The site on the major tail protein posed a mixed chemical problem: its strands and loops placed greasy side chains among lysines, an arginine and exposed backbone groups. A small helical binder had to cover the nonpolar patches without leaving polar groups buried and unpaired. All structures and binding effects here were computed, not measured, and may be mistaken.

Target sequence: MAQDTEGNDLNSVGIPLTGFIAVQLEGAPTFVEAATGGTEKVELPVGYKKVGLFKDDGGPQDASDKDDDIEFFQDGYKLGGKQTRTVQVTLAEFNDIVRELMAGKKPDVNGMIVVDEDNNNSFPIFTAVKFKNGVTVRRNGMGRIQKIEPDQDTRGEVKGNAVTFEWLFSDEIGGKFREWVFRPAVPKVPAAASGLGK

Starting binder: MSELESEEERQEKLMELLAFFMFMLEEGPNVLDFIDEEEEKFEKKREEFYRYRDYFSEEEVEVLEELIAEVEEEFAEKRAELQ

Modelled complex:
Amino acid sequence: MAQDTEGNDLNSVGIPLTGFIAVQLEGAPTFVEAATGGTEKVELPVGYKKVGLFKDDGGPQDASDKDDDIEFFQDGYKLGGKQTRTVQVTLAEFNDIVRELMAGKKPDVNGMIVVDEDNNNSFPIFTAVKFKNGVTVRRNGMGRIQKIEPDQDTRGEVKGNAVTFEWLFSDEIGGKFREWVFRPAVPKVPAAASGLGK
Amino acid sequence: MSELESEEERQEKLMELLAFFMFMLEEGPNVLDFIDEEEEKFEKKREEFYRYRDYFSEEEVEVLEELIAEVEEEFAEKRAELQ
């Protein structure tokens, strides 16, 4: 988000406060309906699981990379490069859902997974991010793991993995994700409330 | 932790606290799997509210205290569901 040139709003929309990511690793893909994803409370479809714990760093973070443009020989025309949209989260601990996500296999009854390749499957992803200015952004679409990186922390705490998910085109959605941007009504304080009105 | 030195900083902190507690109510059903960890995050933010409380008007404090009470009720309800 562009920052106000007057510099008077430290609550710019681009500063995340908290959030989460949930995935659906089993069953036919399901998605939050377009009509309900922007409501004050949302219920995820059955089978979505939150993917673990986040550090106190504001939850999922967007990225949008665009490949180099491919120019055709037509004057003034450019075919846009492939646009890659991603979201990165730092997963602080392993639990069974995180292990299943990363390995692409369920643990057996003894908690064992035969680890081979990283998970290459696609699956539905839901993210919600609350920003310091009160805006909530929710997204739901198909995705996959693009990369996993060890998250390094100089404070000596154990950090989990930084996992980057890539949003994928899905015919059911007609795009990479459904997105809802909304600001829930702040509970009523008289219009002269000093903290919000001054 | 620095003190709030301007009305702008005060408003930013107020909005941050409001946004945090509202988010817990917006997404509460979606966090049951990590209820202990989410409640710890809530408790830390509640403590932060009390550290800054004197910067807020009584009306602003009332709004925040009502939100906090709603979040506490939500956690109590969710824990009852897990039993």

Substitutions always refer to the binder, and each round was built on, and compared with, the running best.

## Round 1

E to L at position 8, E to A at 27 and N to W at 30 were predicted to make binding much weaker. No reliable pose emerged. In helix 1, the binder's E27 had paired with target R138, while N30, in the following loop, had hydrogen-bonded to the backbone of target V42. E8 had no stable contact. Tryptophan may have been too bulky to replace asparagine.

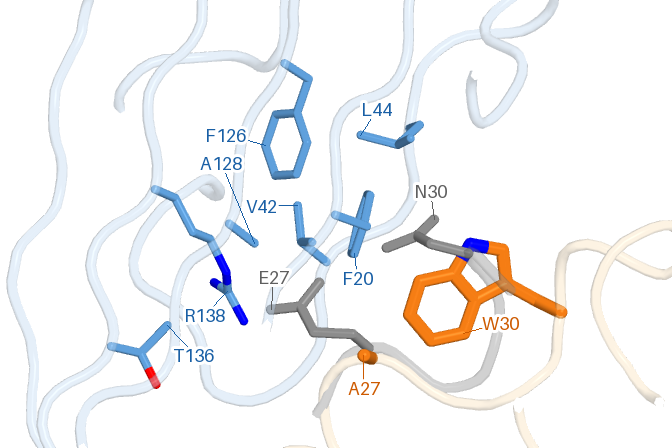
N to W at 30 and E to A at 27, laid onto the earlier pose near target F20, V42 and R138, with old side chains gray, new ones orange and target residues blue. These views use one predicted model apiece and draw its polar contacts as dashes; a bond that most other predictions lack is treated as absent in the text.

## Round 2

F to M at position 23, E to D at 27 and E to Y at 60 were expected to hurt badly. The binder's F23 had lain against target T18, G19, F20, A128 and K130, whereas E60, in helix 3, had no steady partner. Flexible methionine perhaps covered that strand surface less well than a flat ring, though the pose was too uncertain to tell.

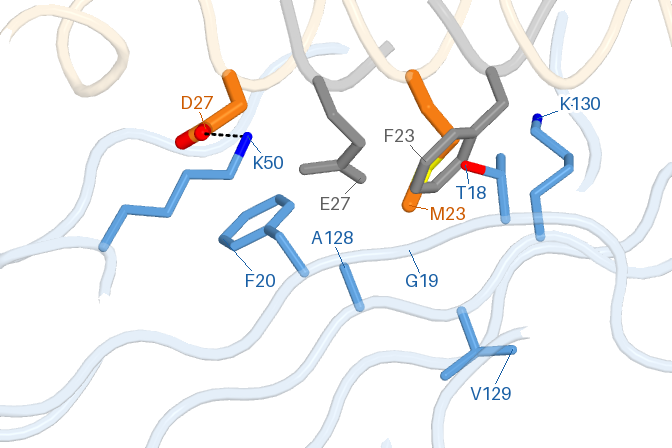
F to M at 23 and E to D at 27, near target G19, F20 and A128.

## Round 3

Q to I at position 11, L to Y at 14 and A to E at 19, all in helix 1, were far inferior by the score. The variant could not be placed confidently. Of these residues, only A19 had touched the target consistently, at K130. A nearby lysine evidently did not guarantee a welcome for an acid.

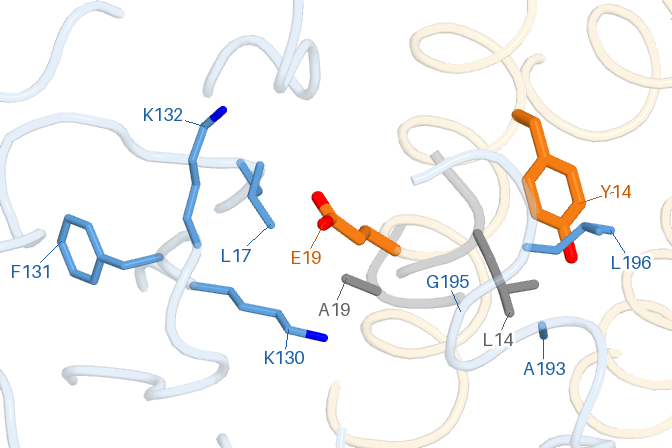
A to E at 19 and L to Y at 14, near target L17, K130 and K132.

## Round 4

E to S at position 16, E to Q at 37 and S to T at 57 were expected to reduce affinity. The binder's E16 had rested on target L17, and E37, in helix 2, on target L53; loop residue S57 had no lasting contact. The pose became uncertain, but serine plausibly lacked the reach to cover L17.

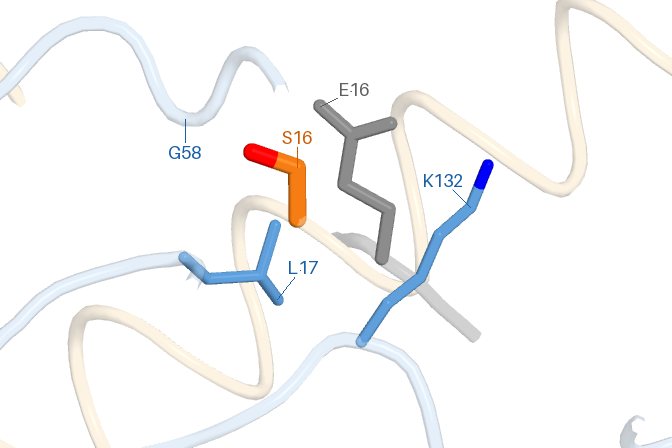
E to S at 16, near target L17 and K132.

## Round 5

With M to T at position 22, F to E at 23 and E to Q at 74, the binder was predicted to bind far more weakly. No dependable pose was found. Its M22 had packed against target P184, V186 and P187, while E74, in helix 3, had only grazed target K41. Putting a charge on the surface covered by the binder's F23 was probably costly.

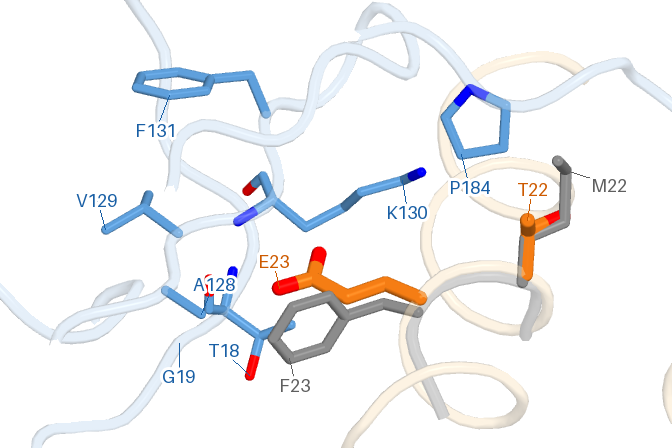
F to E at 23 and M to T at 22, laid onto the earlier pose near target A128, K130 and P184.

## Round 6

E to F at position 16, A to D at 19, M to Y at 22 and N to F at 30 were expected to hurt greatly. The placement was again unreliable. All had been contact residues, so blame could not be assigned, although phenylalanine at 30 offered no side-chain hydrogen bond to the target backbone.

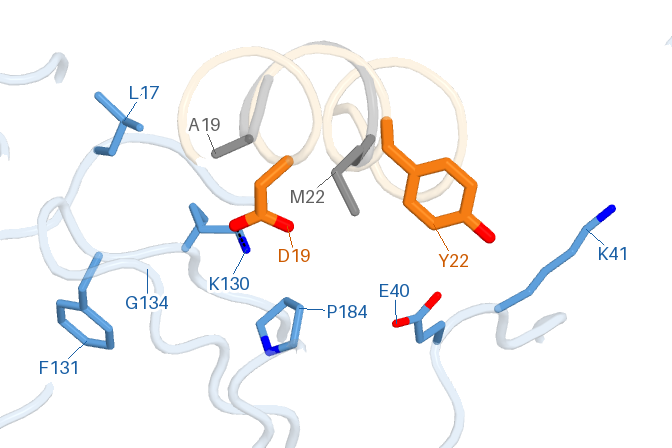
M to Y at 22 and A to D at 19, near target K130, G134 and P184.

## Round 7

A to Y at position 19, M to Q at 22, V to F at 31 and F to Y at 34 were predicted to tighten binding, and this variant became the running best. The binder's Y19 reached beyond target K130 to K132, N133 and G134. Its Q22 stayed against target P184 and added hydrogen bonds to K130 and the A185 backbone. In the binder's loop, F31 packed on target K50, which valine had only brushed, and Y34 hydrogen-bonded to that lysine's backbone. Broader coverage and new hydrogen bonds probably shared the credit.

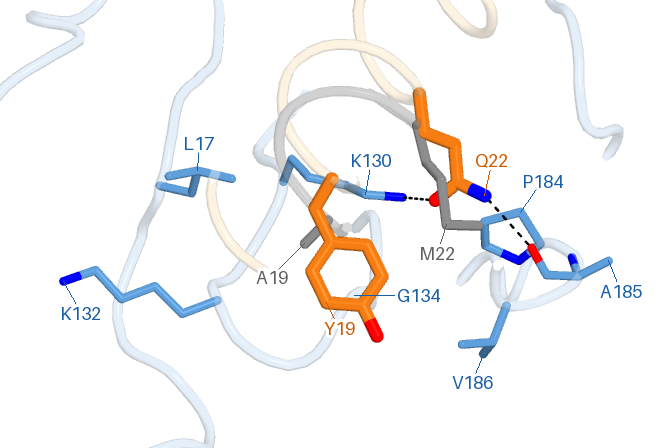
A to Y at 19 and M to Q at 22, near target K130, K132, P184 and A185.

## Round 8

Y to S at position 19, Q to Y at 22, F to W at 31 and E to K at 48 were expected to reduce affinity sharply. No trustworthy pose remained. Serine presumably could not span the target loop as tyrosine had, and the glutamine's hydrogen bonds were put at risk. The binder's E48, in helix 2, had made no steady contact.

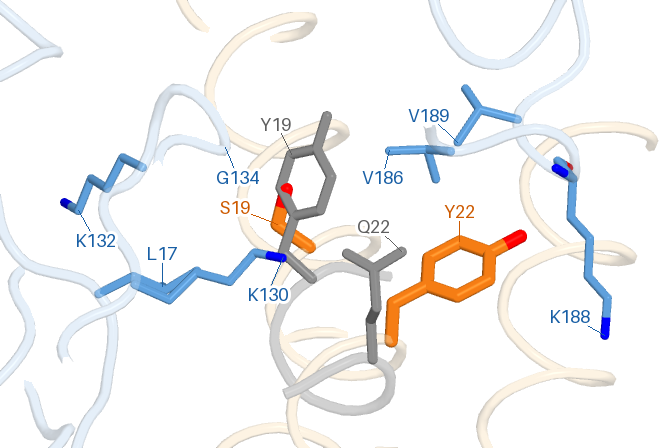
Y to S at 19 and Q to Y at 22, near target K130, K132 and V186.

## Round 9

Y to L at position 19, N to Q at 30 and Y to F at 34 were inferior by the score. The binder's L19 no longer reached target N133. Its Q30 kept the hydrogen bond to the target's V42 backbone but lost that to L44, and F34, lacking a hydroxyl, lost the bond to the K50 backbone. These losses may have added up.

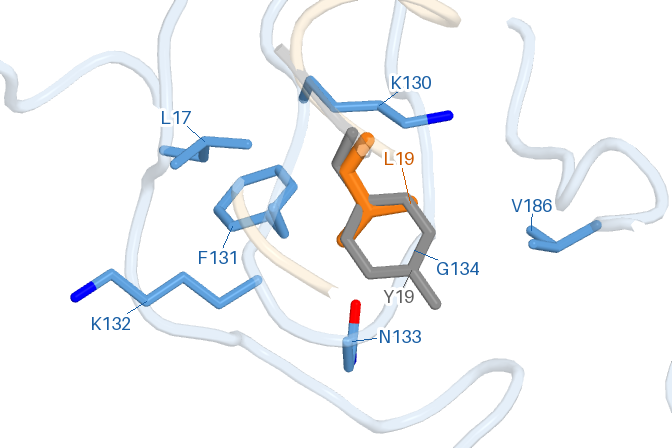
Y to L at 19, near target K130, K132 and N133.

## Round 10

E to Q at positions 26 and 27, D to E at 33 and Y to F at 34 were predicted to weaken binding greatly. In helix 1, Q26 lost the glutamate's salt bridge to target K130 and its hydrogen bond to T136, while Q27 gave up the pairing with target R138. In the loop, E33 lost the aspartate's bridge to target K49, and F34 again lacked its backbone bond. Removing so many polar links together was a likely cause.

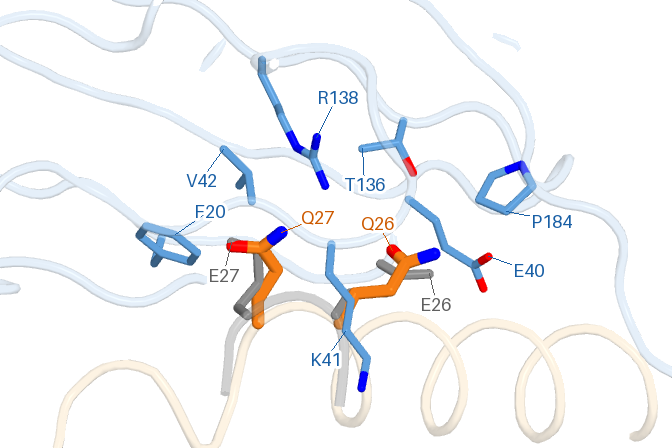
E to Q at 26 and 27, near target F20, T136 and R138.

## Round 11

M to L at position 15, Y to T at 19 and F to Q at 20 were far inferior by the score, leaving no convincing pose. The binder's M15 had only skimmed target V186, but its F20 had packed on target T18. Removing neighbouring aromatic rings probably cost helix 1 much of its contact surface.

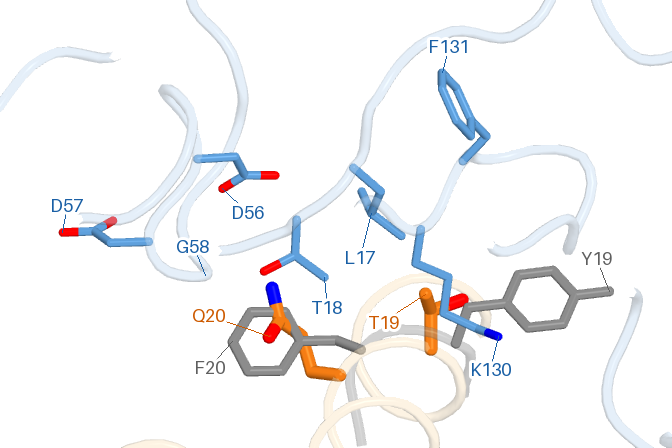
Y to T at 19 and F to Q at 20, near target L17, T18 and K130.

## Round 12

N to Q at position 30, L to D at 32 and K to R at 41 were expected to enhance affinity and were carried forward. This time the binder's Q30 bonded to the backbones of both target V42 and L44, as asparagine had. Loop residue D32 had no steady partner, and R41, in helix 2, lay on target L53 where lysine had touched D56. The binder's E26 and F31 gained packing on target P184 and K49, respectively, but the contacts did not clearly explain the improvement.

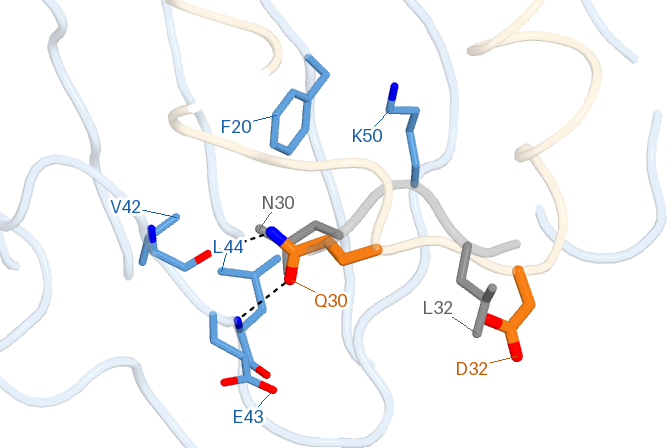
N to Q at 30 and L to D at 32, near target V42, L44 and K50.

## Round 13

E to T at position 27, D to N at 33 and E to L at 81 were expected to help, giving a new running best. The pose shifted. The binder's T27 stayed on target F20 without the salt bridge to R138, and N33 traded its bridge to target K49 for a hydrogen bond to the K50 backbone. L81, in helix 3, had no stable contact. Neither bridge was therefore essential here, suggesting that the loss at position 26 had mattered more in round 10.

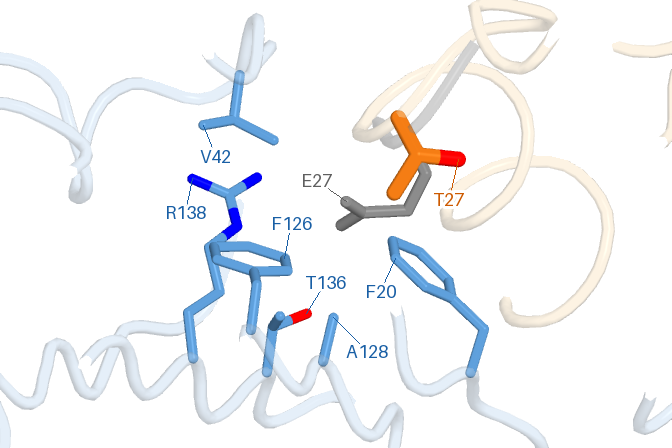
E to T at 27, near target F20, A128 and R138.

## Round 14

M to R at position 15, Q to Y at 22 and Y to D at 34 were expected to reduce affinity greatly. The binder's R15 found no steady partner, and its Y22 touched target P187 but lost the bonds to K130 and A185. Its D34 formed a salt bridge with target K50 while giving up V51 and G52. The new charge pair apparently could not repay those losses.

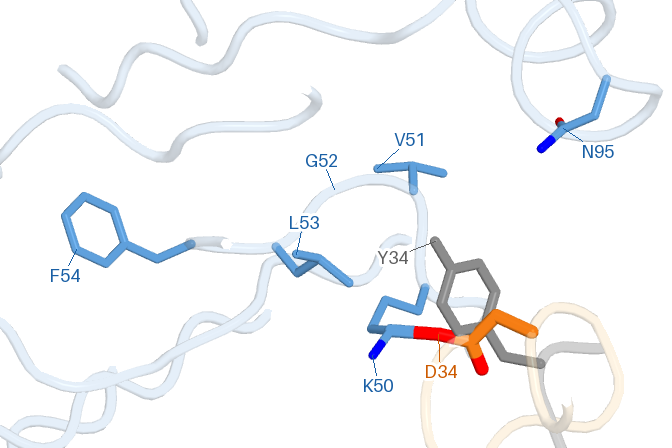
Y to D at 34, near target K50, V51 and G52.

## Round 15

S to D at position 2, Y to I at 34 and I to L at 35 left predicted binding about the same, and were not kept. The binder's D2, near its N terminus, grazed target D62, and L35, in helix 2, had no steady contact. Its I34 retained packing only on target K50, and N33 lost its backbone bond, while Y19 gained target V186. Tyrosine at 34 thus seemed replaceable in this setting.

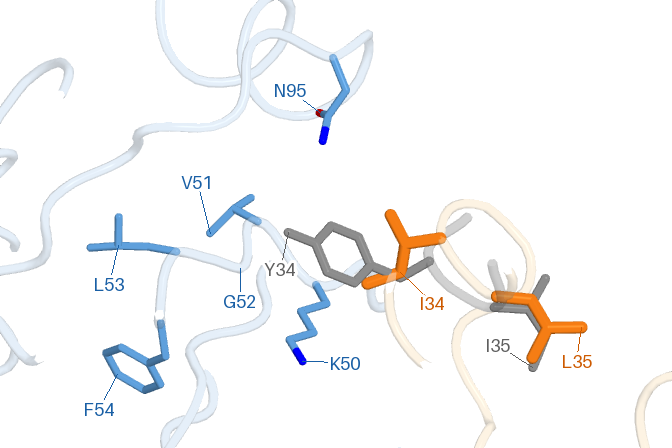
Y to I at 34 and I to L at 35, near target K50, V51 and G52.

## What the predictions favored

The best design combined the substitutions of rounds 7, 12 and 13. It had a confidently modelled interface and was predicted to bind much more tightly than the start.

Final binder: MSELESEEERQEKLMELLYFFQFMLETGPQFDNYIDEEEERFEKKREEFYRYRDYFSEEEVEVLEELIAEVEEEFAEKRALLQ

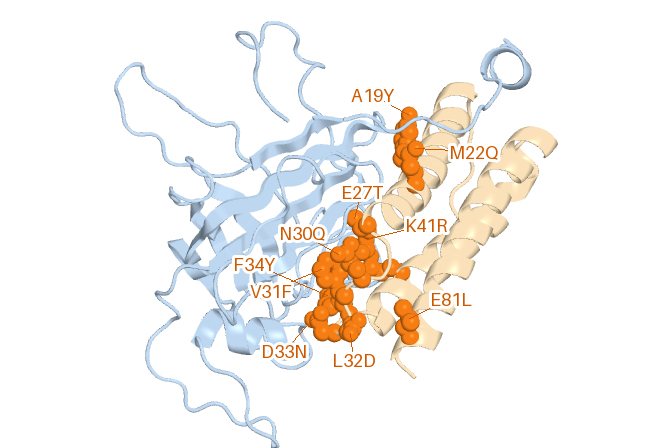
The whole final complex, with the target pale blue, the binder pale orange and side chains that differ from the start as orange spheres.

Because substitutions came in groups, preferences at single positions remained inferences. In helix 1, the predictions favored aromatic rings at 19 and 23, covering the target's K130 to G134 stretch and the strand surface around its F20. They also favored glutamine at 22 and glutamate at 26, both engaging target K130, while neutral threonine sufficed at 27.

The binder's loop did best with amides at 30 and 33 bonding to target backbone, and phenylalanine at 31 lying among target F20, L44 and K50. Tyrosine or isoleucine served at 34, against target K50. In helix 3, the binder's V63 and L67 supplied nonpolar packing around target P187, though neither was varied.

The predictions argued against small or acidic replacements for the binder's Y19, losing the ring at 23, aromatics at 22 or 30, neutralizing 26, and trading packing at 34 for a salt bridge.